This site asks a binder to cover hydrophobic side chains while accommodating the hydroxyl groups, positively charged arginines and polar backbone around them. Polar groups that lose their water need new partners, or the benefit of burying the surface shrinks. The target is a LysR family transcriptional regulator substrate-binding protein from Coprococcus comes, and the binder is a 71-residue minibinder. All structures and binding outcomes here are predicted, and none is measured.

Target sequence: MHLPALSAVPFILLSEDHDLGKISRKICDTAAFHPNIRCICTSSNTAFSLARRGMGIAFLPEIYARTTSFPDIHFFTPDHFHDTRDICAVYRKNIYHHAQFQALLALLREIVPAIYRAA

Starting binder sequence: MIRYRVYAVDENGKETFLGELESPKKGLDVATYYEDNGRKEIRIFDKDTDELIAEIFRDDKGRLHVDMLDD

Predicted starting complex, target first:
Amino acid sequence: MHLPALSAVPFILLSEDHDLGKISRKICDTAAFHPNIRCICTSSNTAFSLARRGMGIAFLPEIYARTTSFPDIHFFTPDHFHDTRDICAVYRKNIYHHAQFQALLALLREIVPAIYRAA
Amino acid sequence: MIRYRVYAVDENGKETFLGELESPKKGLDVATYYEDNGRKEIRIFDKDTDELIAEIFRDDKGRLHVDMLDD
């Protein structure tokens, strides 16, 4: 797992008052990863808009990946299980290096399921 | 159609009009540009209702807080 590749990548988090904001921070804490937080938002739609503008990687409700198709946006879920419920990573295509992409996948694939199993 | 007014607000609460926008999502462009111009807060108002739609500011760690009612 190459989490240091994400150290320079900006992140868009929901506020700590939002459930997904809490989950996103727990994912990072569990991975001992200290994200470069560029933006803090109060709504998922705002975070999505910022991600579409290339401001960073957002953690959003998984339903965004299922209900919309945007040619300029990547949606990544933690597993290929049809039972992931709560989170996907969302960011503008063609901004980040292959190593950054692999680190993001490792974070989602290894840490998020562990958090949900422990809950 | 132009429906939103955008202001920069200094530490004393003084508002400076920056312009008008067609959508609240375009307000994010203004907020991100103003991110580079200092410590001022950005406020976006609905022109018809005078409702505060967005409040954007930096915390003491330099992180951009975006409170937007874009529903």

Each candidate makes replacements in the baseline, the best binder so far. The model cannot place the starting design reliably, so its residues have no assignable target contacts.

## Candidate 1

The replacements are E to P at position 35, in the binder's helix, and V to A at position 66 and D to E at position 67, in its fifth strand. The candidate ranks lower than the baseline, and its placement stays uncertain. Proline may disrupt the helix, and alanine may weaken the strand.

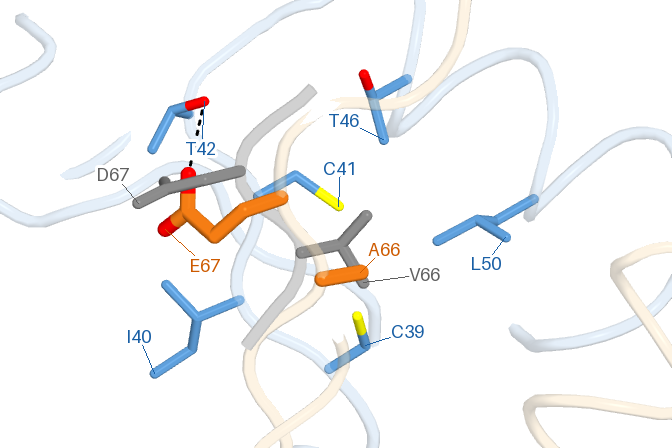
V to A at position 66 and D to E at position 67, with old side chains gray, new ones orange, and target C39, I40, C41, T42, T46 and L50 blue. Each close-up shows one of several predicted models, with close polar atoms joined by dashes; the text counts only contacts that most of the models share.

## Candidate 2

The helix takes D to E at position 29 and T to W at position 32, and the fifth strand takes H to L at position 65. The calculation disfavors this set and finds no dependable pose. Tryptophan's bulk could be hard to accommodate, though no contacts confirm that.

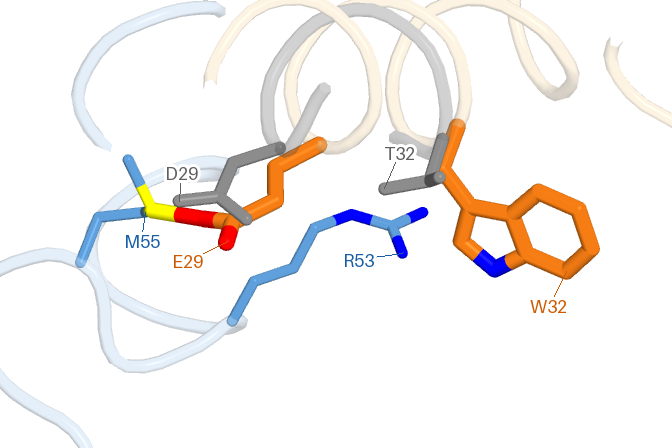
T to W at position 32 and D to E at position 29 near target R53 and M55, with the old binder laid onto the new pose.

## Candidate 3

In the fifth strand, R to M at position 63, L to M at position 64 and D to T at position 67 accompany D to Y at position 70 in the tail. By the model, binding is less likely. Three charged side chains disappear together, but with the pose unresolved the cause is unclear.

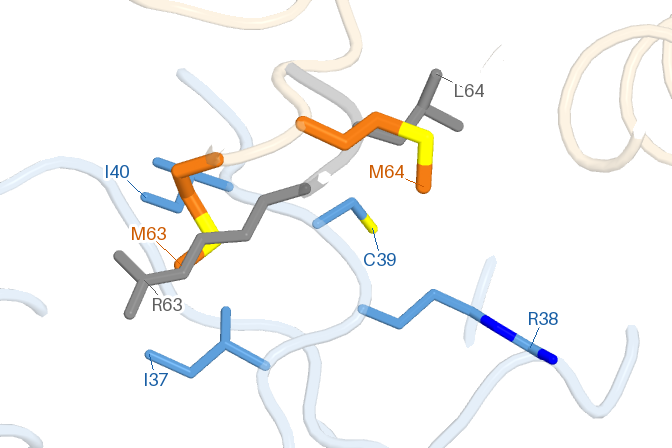
R to M at position 63 and L to M at position 64 beside target I37, R38, C39 and I40.

## Candidate 4

This candidate combines E to D at position 35 (helix), R to K at position 43 (third strand), L to P at position 52 (loop) and L to I at position 64 (fifth strand). It ranks about level with the baseline, which stays.

A pose does emerge. Binder I64 forms backbone hydrogen bonds with target R38 and I40 and rests against C39, as a strand does when it joins a sheet. The other new residues make no consistent contact. Isoleucine's preference for strands may help this pairing.

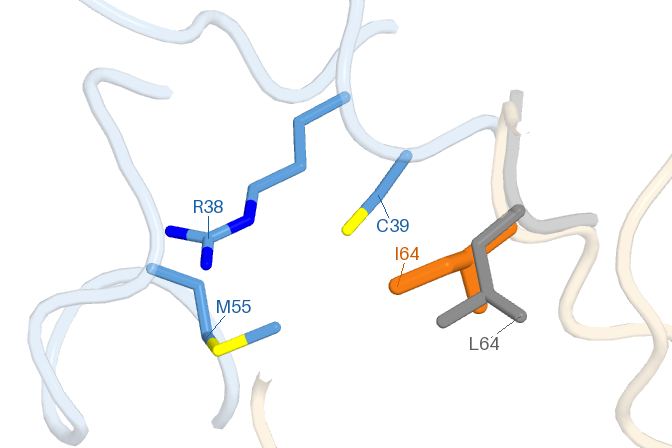
L to I at position 64 with target R38, C39 and M55.

## Candidate 5

L to T at position 28 changes the helix, while L to H at position 64 and H to F at position 65 change the fifth strand. The result is expected to be a weaker binder and has no settled placement. Trading two leucines for more polar residues may cost hydrophobic packing.

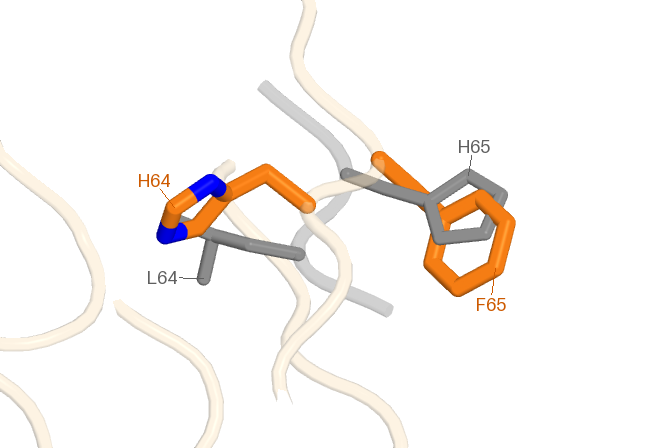
L to H at position 64 and H to F at position 65, with the old binder laid onto the new pose and no target residue close enough to draw.

## Candidate 6

Here T to K at position 32 in the helix joins V to N at position 66 in the fifth strand. The pair ranks lower, without a trustworthy pose. Asparagine suits strands less well than valine, and lysine might be repelled by the target's arginines.

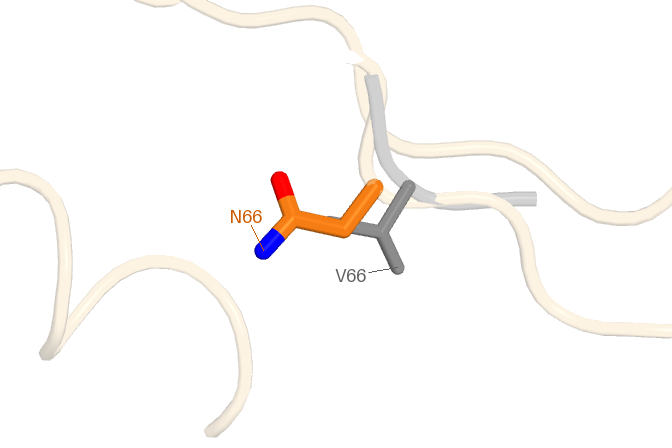
V to N at position 66, with the old binder laid onto the new pose and no target residue within drawing range.

## Candidate 7

L to P at position 52, in a loop, comes with D to N at position 67, in the fifth strand. Predicted binding is essentially unchanged, and neither is kept. Binder N67 lies against target T42, while binder P52 has no lasting partner. A neutral amide may sit more easily beside threonine than a carboxylate does.

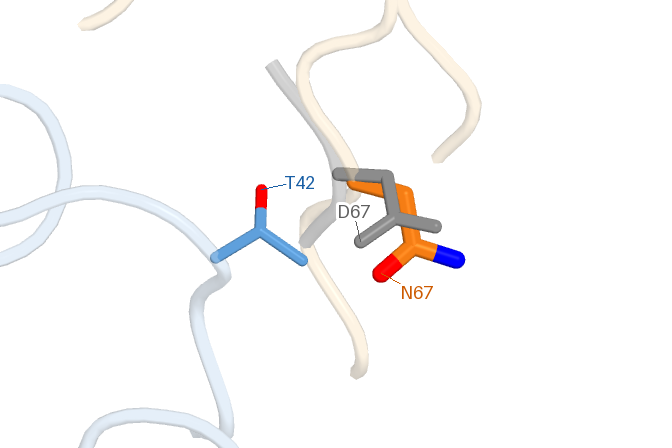
D to N at position 67 beside target T42.

## Candidate 8

D to N at position 67 now accompanies H to A at position 65 in the same strand and L to Y at position 28 in the helix. This version is disfavored by the calculation, and its docking is uncertain. Since candidate 7 tolerates the asparagine, the other two replacements are the likelier causes.

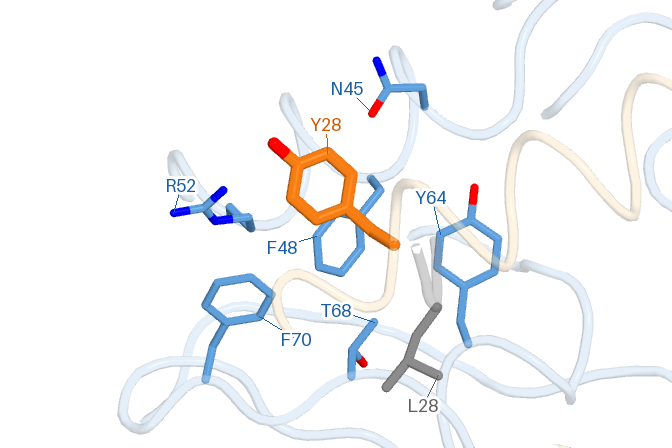
L to Y at position 28 near target N45, F48, R52, Y64, T68 and F70, with the old binder laid onto the new pose.

## Candidate 9

The helix receives K to Y at position 25 and L to Y at position 28, alongside L to M at position 64 in the fifth strand and D to Q at position 70 in the tail. The calculation has no clear preference, so the baseline stands.

Binder Y25 contacts target N45 and makes a backbone hydrogen bond to S49, while binder Y28 only grazes target L50 and R53. Binder M64 pairs with the backbone of target R38 and I40 and touches C39, so the pairing does not require isoleucine. The glutamine finds no regular partner.

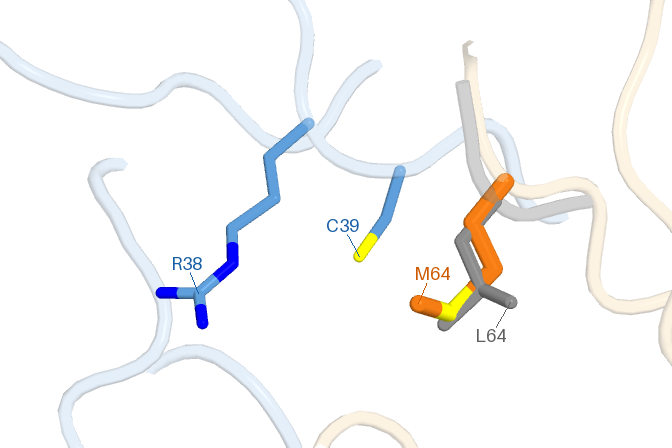
L to M at position 64 with target R38 and C39.

## Candidate 10

D to K at position 29 reverses a charge on the helix, and V to L at position 66 enlarges a strand side chain. The model rates binding as less likely and leaves the pose unresolved. Either charge repulsion or a poorer strand fit could be responsible.

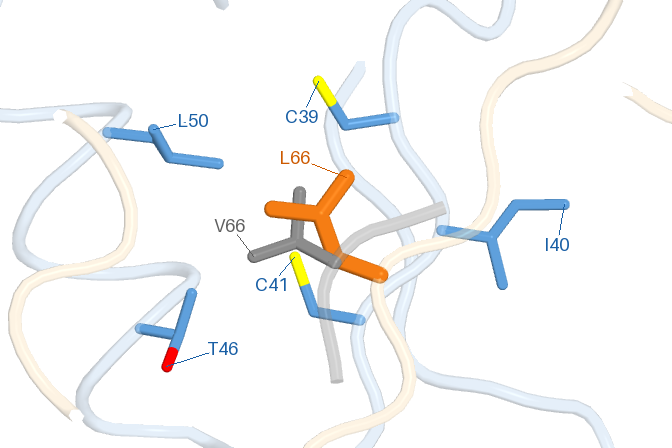
V to L at position 66 among target C39, I40, C41, T46 and L50.

## Candidate 11

The replacements are L to T at position 28 (helix), R to F at position 63 (fifth strand) and D to Y at position 70 (tail). A weaker binder is expected. There are no reliable contacts to explain why.

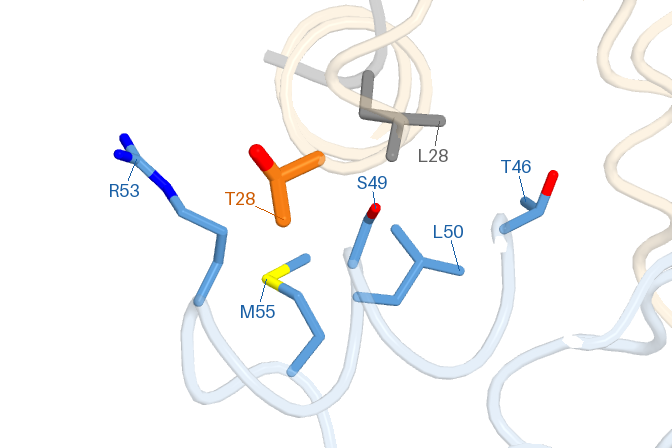
L to T at position 28 near target T46, S49, L50, R53 and M55.

## Candidate 12

D to F at position 29 in the helix and V to I at position 66 in the fifth strand both add hydrophobic surface. The ranking hardly moves, and neither is adopted. Placement remains uncertain, suggesting that this extra nonpolar area is not enough to anchor the binder.

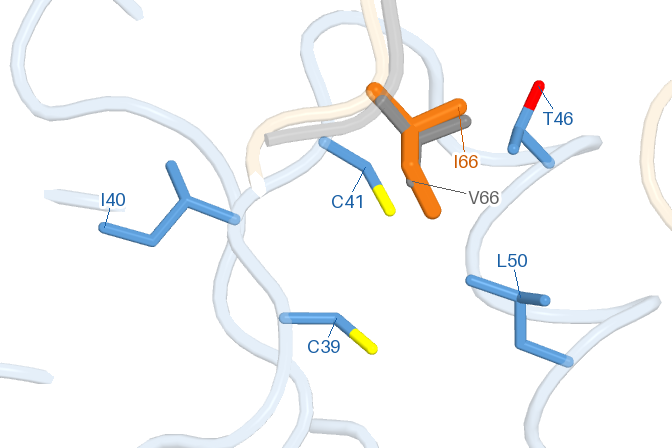
V to I at position 66 among target C39, I40, C41, T46 and L50.

## Candidate 13

T to M at position 32 in the helix joins L to I at position 64 and D to E at position 67 in the fifth strand. The candidate ranks higher and becomes the baseline.

Binder I64 pairs with the backbone of target R38 and I40 and rests on C39. Binder E67 meets target T42, and binder M32 brushes target R53. A strand-favoring residue and a flexible hydrophobic one may cooperate here. None earns sole credit, since the isoleucine also appears in level-ranked candidate 4 and the glutamate in lower-ranked candidate 1.

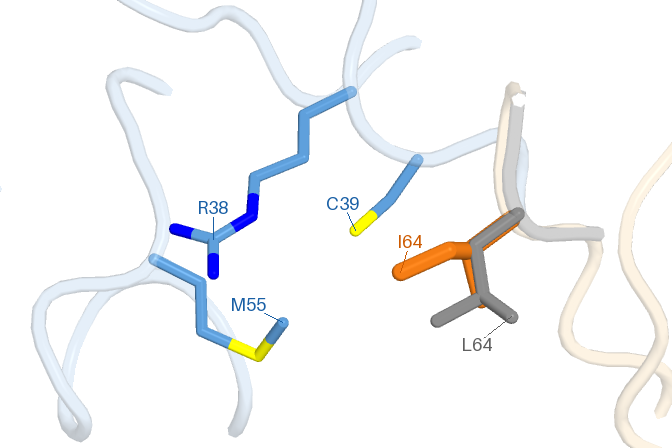
L to I at position 64 beside target R38, C39 and M55.

## Candidate 14

The fifth strand takes R to E at position 63, I to M at position 64 and M to Q at position 68. In the baseline, the arginine lies against target I37, and the isoleucine bonds to target R38 and I40 and touches C39. The methionine contacts target T46 and makes a backbone hydrogen bond to T42.

By the model, this candidate is far less likely to bind, and the defined pose is lost. Backbone bonds depend on side chains holding the strand in place, so changing three at once may undo the pairing.

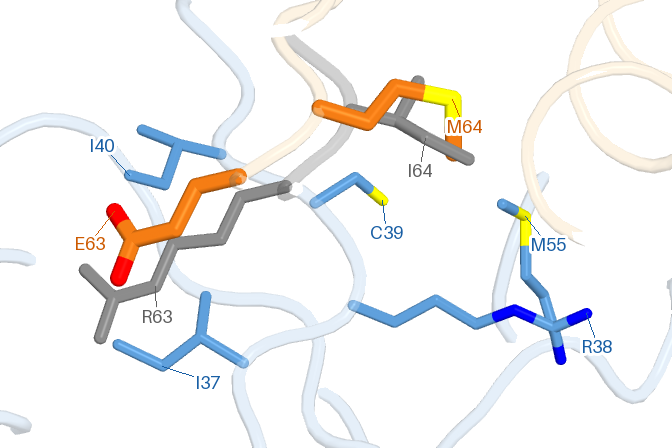
I to M at position 64 and R to E at position 63 with target I37, R38, C39, I40 and M55.

## Candidate 15

This set is L to I at position 28, R to N at position 63 and D to N at position 71. The helix leucine touches target R53 and makes a backbone hydrogen bond to S49, the strand arginine covers target I37, and the terminal aspartate hydrogen bonds to target S43.

The calculation strongly disfavors it, and no dependable placement survives. Every candidate replacing binder R63 has fallen, which suggests that its long, charged side chain matters, although it is never changed alone.

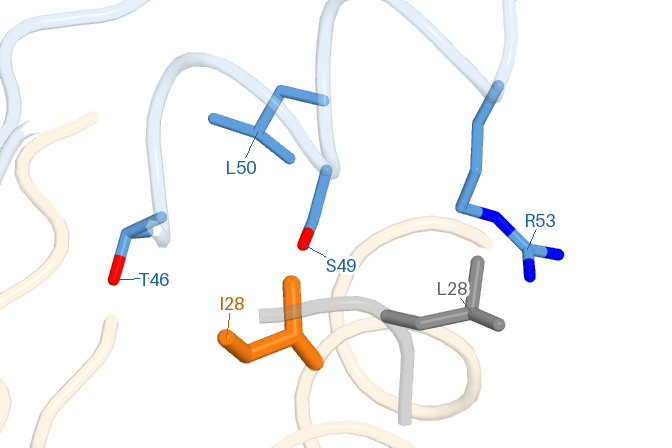
L to I at position 28 near target T46, S49, L50 and R53, with the variant laid onto the earlier design's pose.

## Candidate 16

Y to H at position 33 and E to M at position 35 alter the helix, and E to N at position 67 alters the fifth strand. The tyrosine has no consistent contact, binder E35 forms a salt bridge with target R53, and binder E67 touches target T42. The result is expected to be a stronger binder, and all three replacements carry forward.

The asparagine keeps the T42 contact, the histidine skims target R53, and the new methionine has no stable partner. Elsewhere, binder M32 gains target L50 and binder D36 forms a salt bridge with target R38, while binder I64 and V66 lose their packing against target C39 and C41, respectively. The helix may be settling differently, enough to offset these losses and the broken salt bridge.

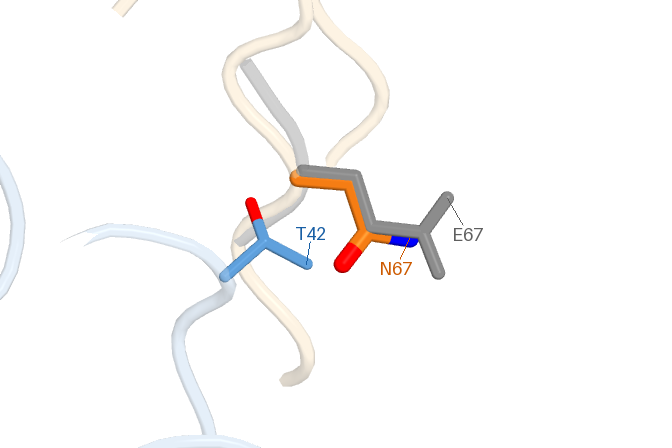
E to N at position 67 beside target T42.

## Candidate 17

In the helix, M to E at position 32 and H to L at position 33 replace residues that touch target L50 and, faintly, R53. V to I at position 66 changes a residue that pairs with the backbone of target I40 and T42 and contacts T46. D to E at position 71 lengthens one that hydrogen bonds to target S43 and T46. The candidate ranks lower.

Binder E32 lies against target R53 instead of L50, and the leucine makes no lasting contact. The isoleucine keeps valine's contacts and adds target C41, but binder E71 retains only the bond to target S43, and binder M68 leaves target T46. Lost hydrophobic cover and a looser tail are plausible causes.

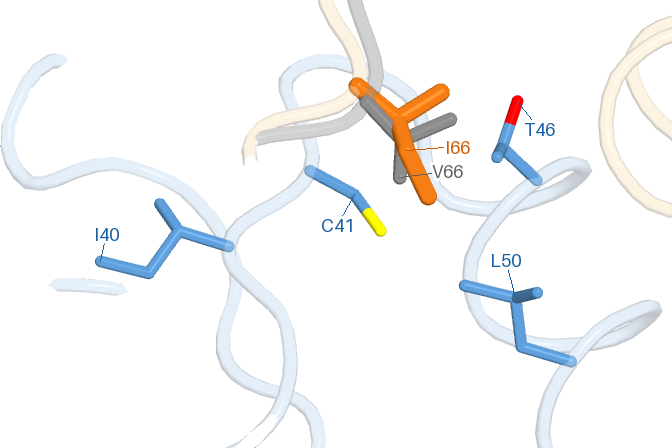
V to I at position 66 with target I40, C41, T46 and L50.

## Candidate 18

F to L at position 17 and I to V at position 42 affect strand residues without regular target contacts. In the helix, K to V at position 25 replaces a residue grazing target S49, and D to E at position 36 extends one salt-bridged to target R38. The calculation favors this set, which becomes the baseline.

Binder E36 now forms a salt bridge with target R53 and rests against M55, while the other three have no persistent contact. Glutamate's extra methylene plausibly supplies both reach and packing, though the others may contribute through the fold.

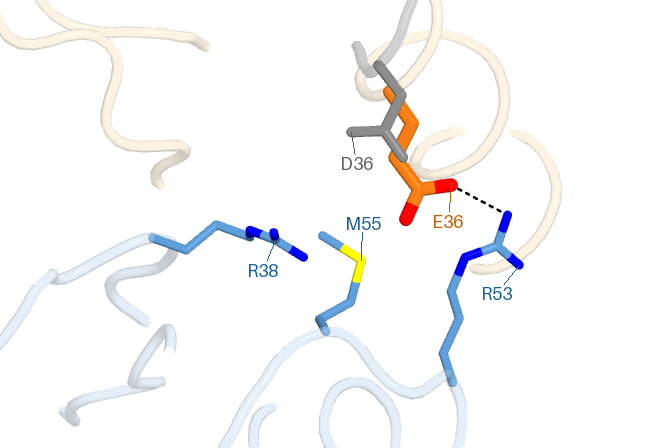
D to E at position 36 with target R38, R53 and M55.

## Candidate 19

G to A at position 27 in the helix and L to K at position 69 in the tail replace residues that do not consistently touch the target. Binding is more likely by the model, and both are kept.

Neither new residue gains a steady contact, but binder D70 now meets target N45, and binder M68 loses target T46. These shifts do not clearly explain the gain. Alanine may steady the helix, and lysine may suit an exposed position.

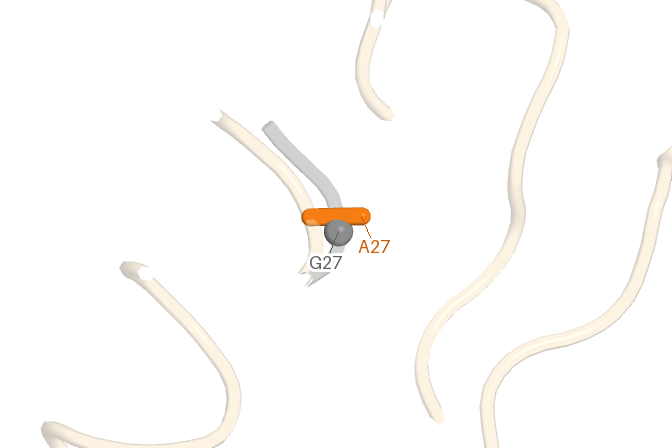
G to A at position 27, with no target residue near enough to draw.

## The resulting design

Candidate 19 is the best overall and ranks far higher than the start, with a confidently predicted interface. It accumulates the replacements of candidates 13, 16, 18 and 19, with asparagine superseding glutamate at position 67.

Final binder sequence: MIRYRVYAVDENGKETLLGELESPVKALDVAMHYMENGRKEVRIFDKDTDELIAEIFRDDKGRIHVNMKDD

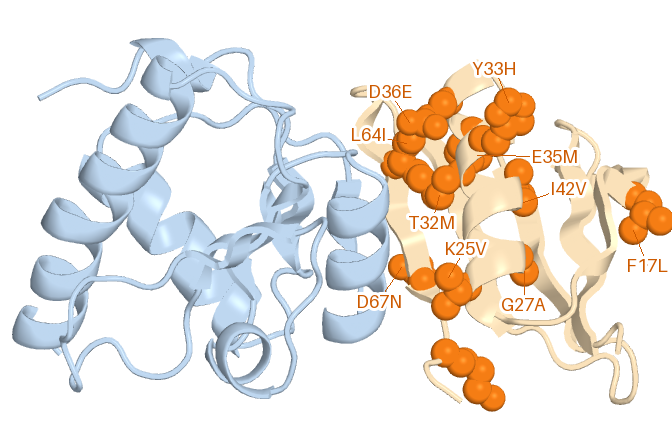
The whole final complex, with the target pale blue, the binder pale orange, and side chains that differ from the start as orange spheres.

The predictions favor a binder strand paired with the target's strand, with a helix covering the neighboring hydrophobic patch. In the strand, binder I64 and V66 are beta-branched residues whose backbones bond to target R38, I40 and T42, and the valine also packs against C41 and T46. Around them, long R63, aromatic H65 and neutral N67 of the binder lie on target I37, I40 and T42, respectively.

On the helix, the model favors hydrophobic L28 and M32 over target L50, with the methionine also reaching R53 and M55. Acidic D29 and E36 of the binder both form salt bridges with target R53. In the tail, a short acid, binder D70, hydrogen bonds to target S43 and touches N45.

Because replacements always come in groups, the cautions are inferences. The predictions argue against replacing binder R63 or H65, putting a charged or very bulky residue at position 32, or placing a beta-branched one at position 28. They also favor keeping valine at position 66, where no candidate carrying an alternative ranks above its baseline.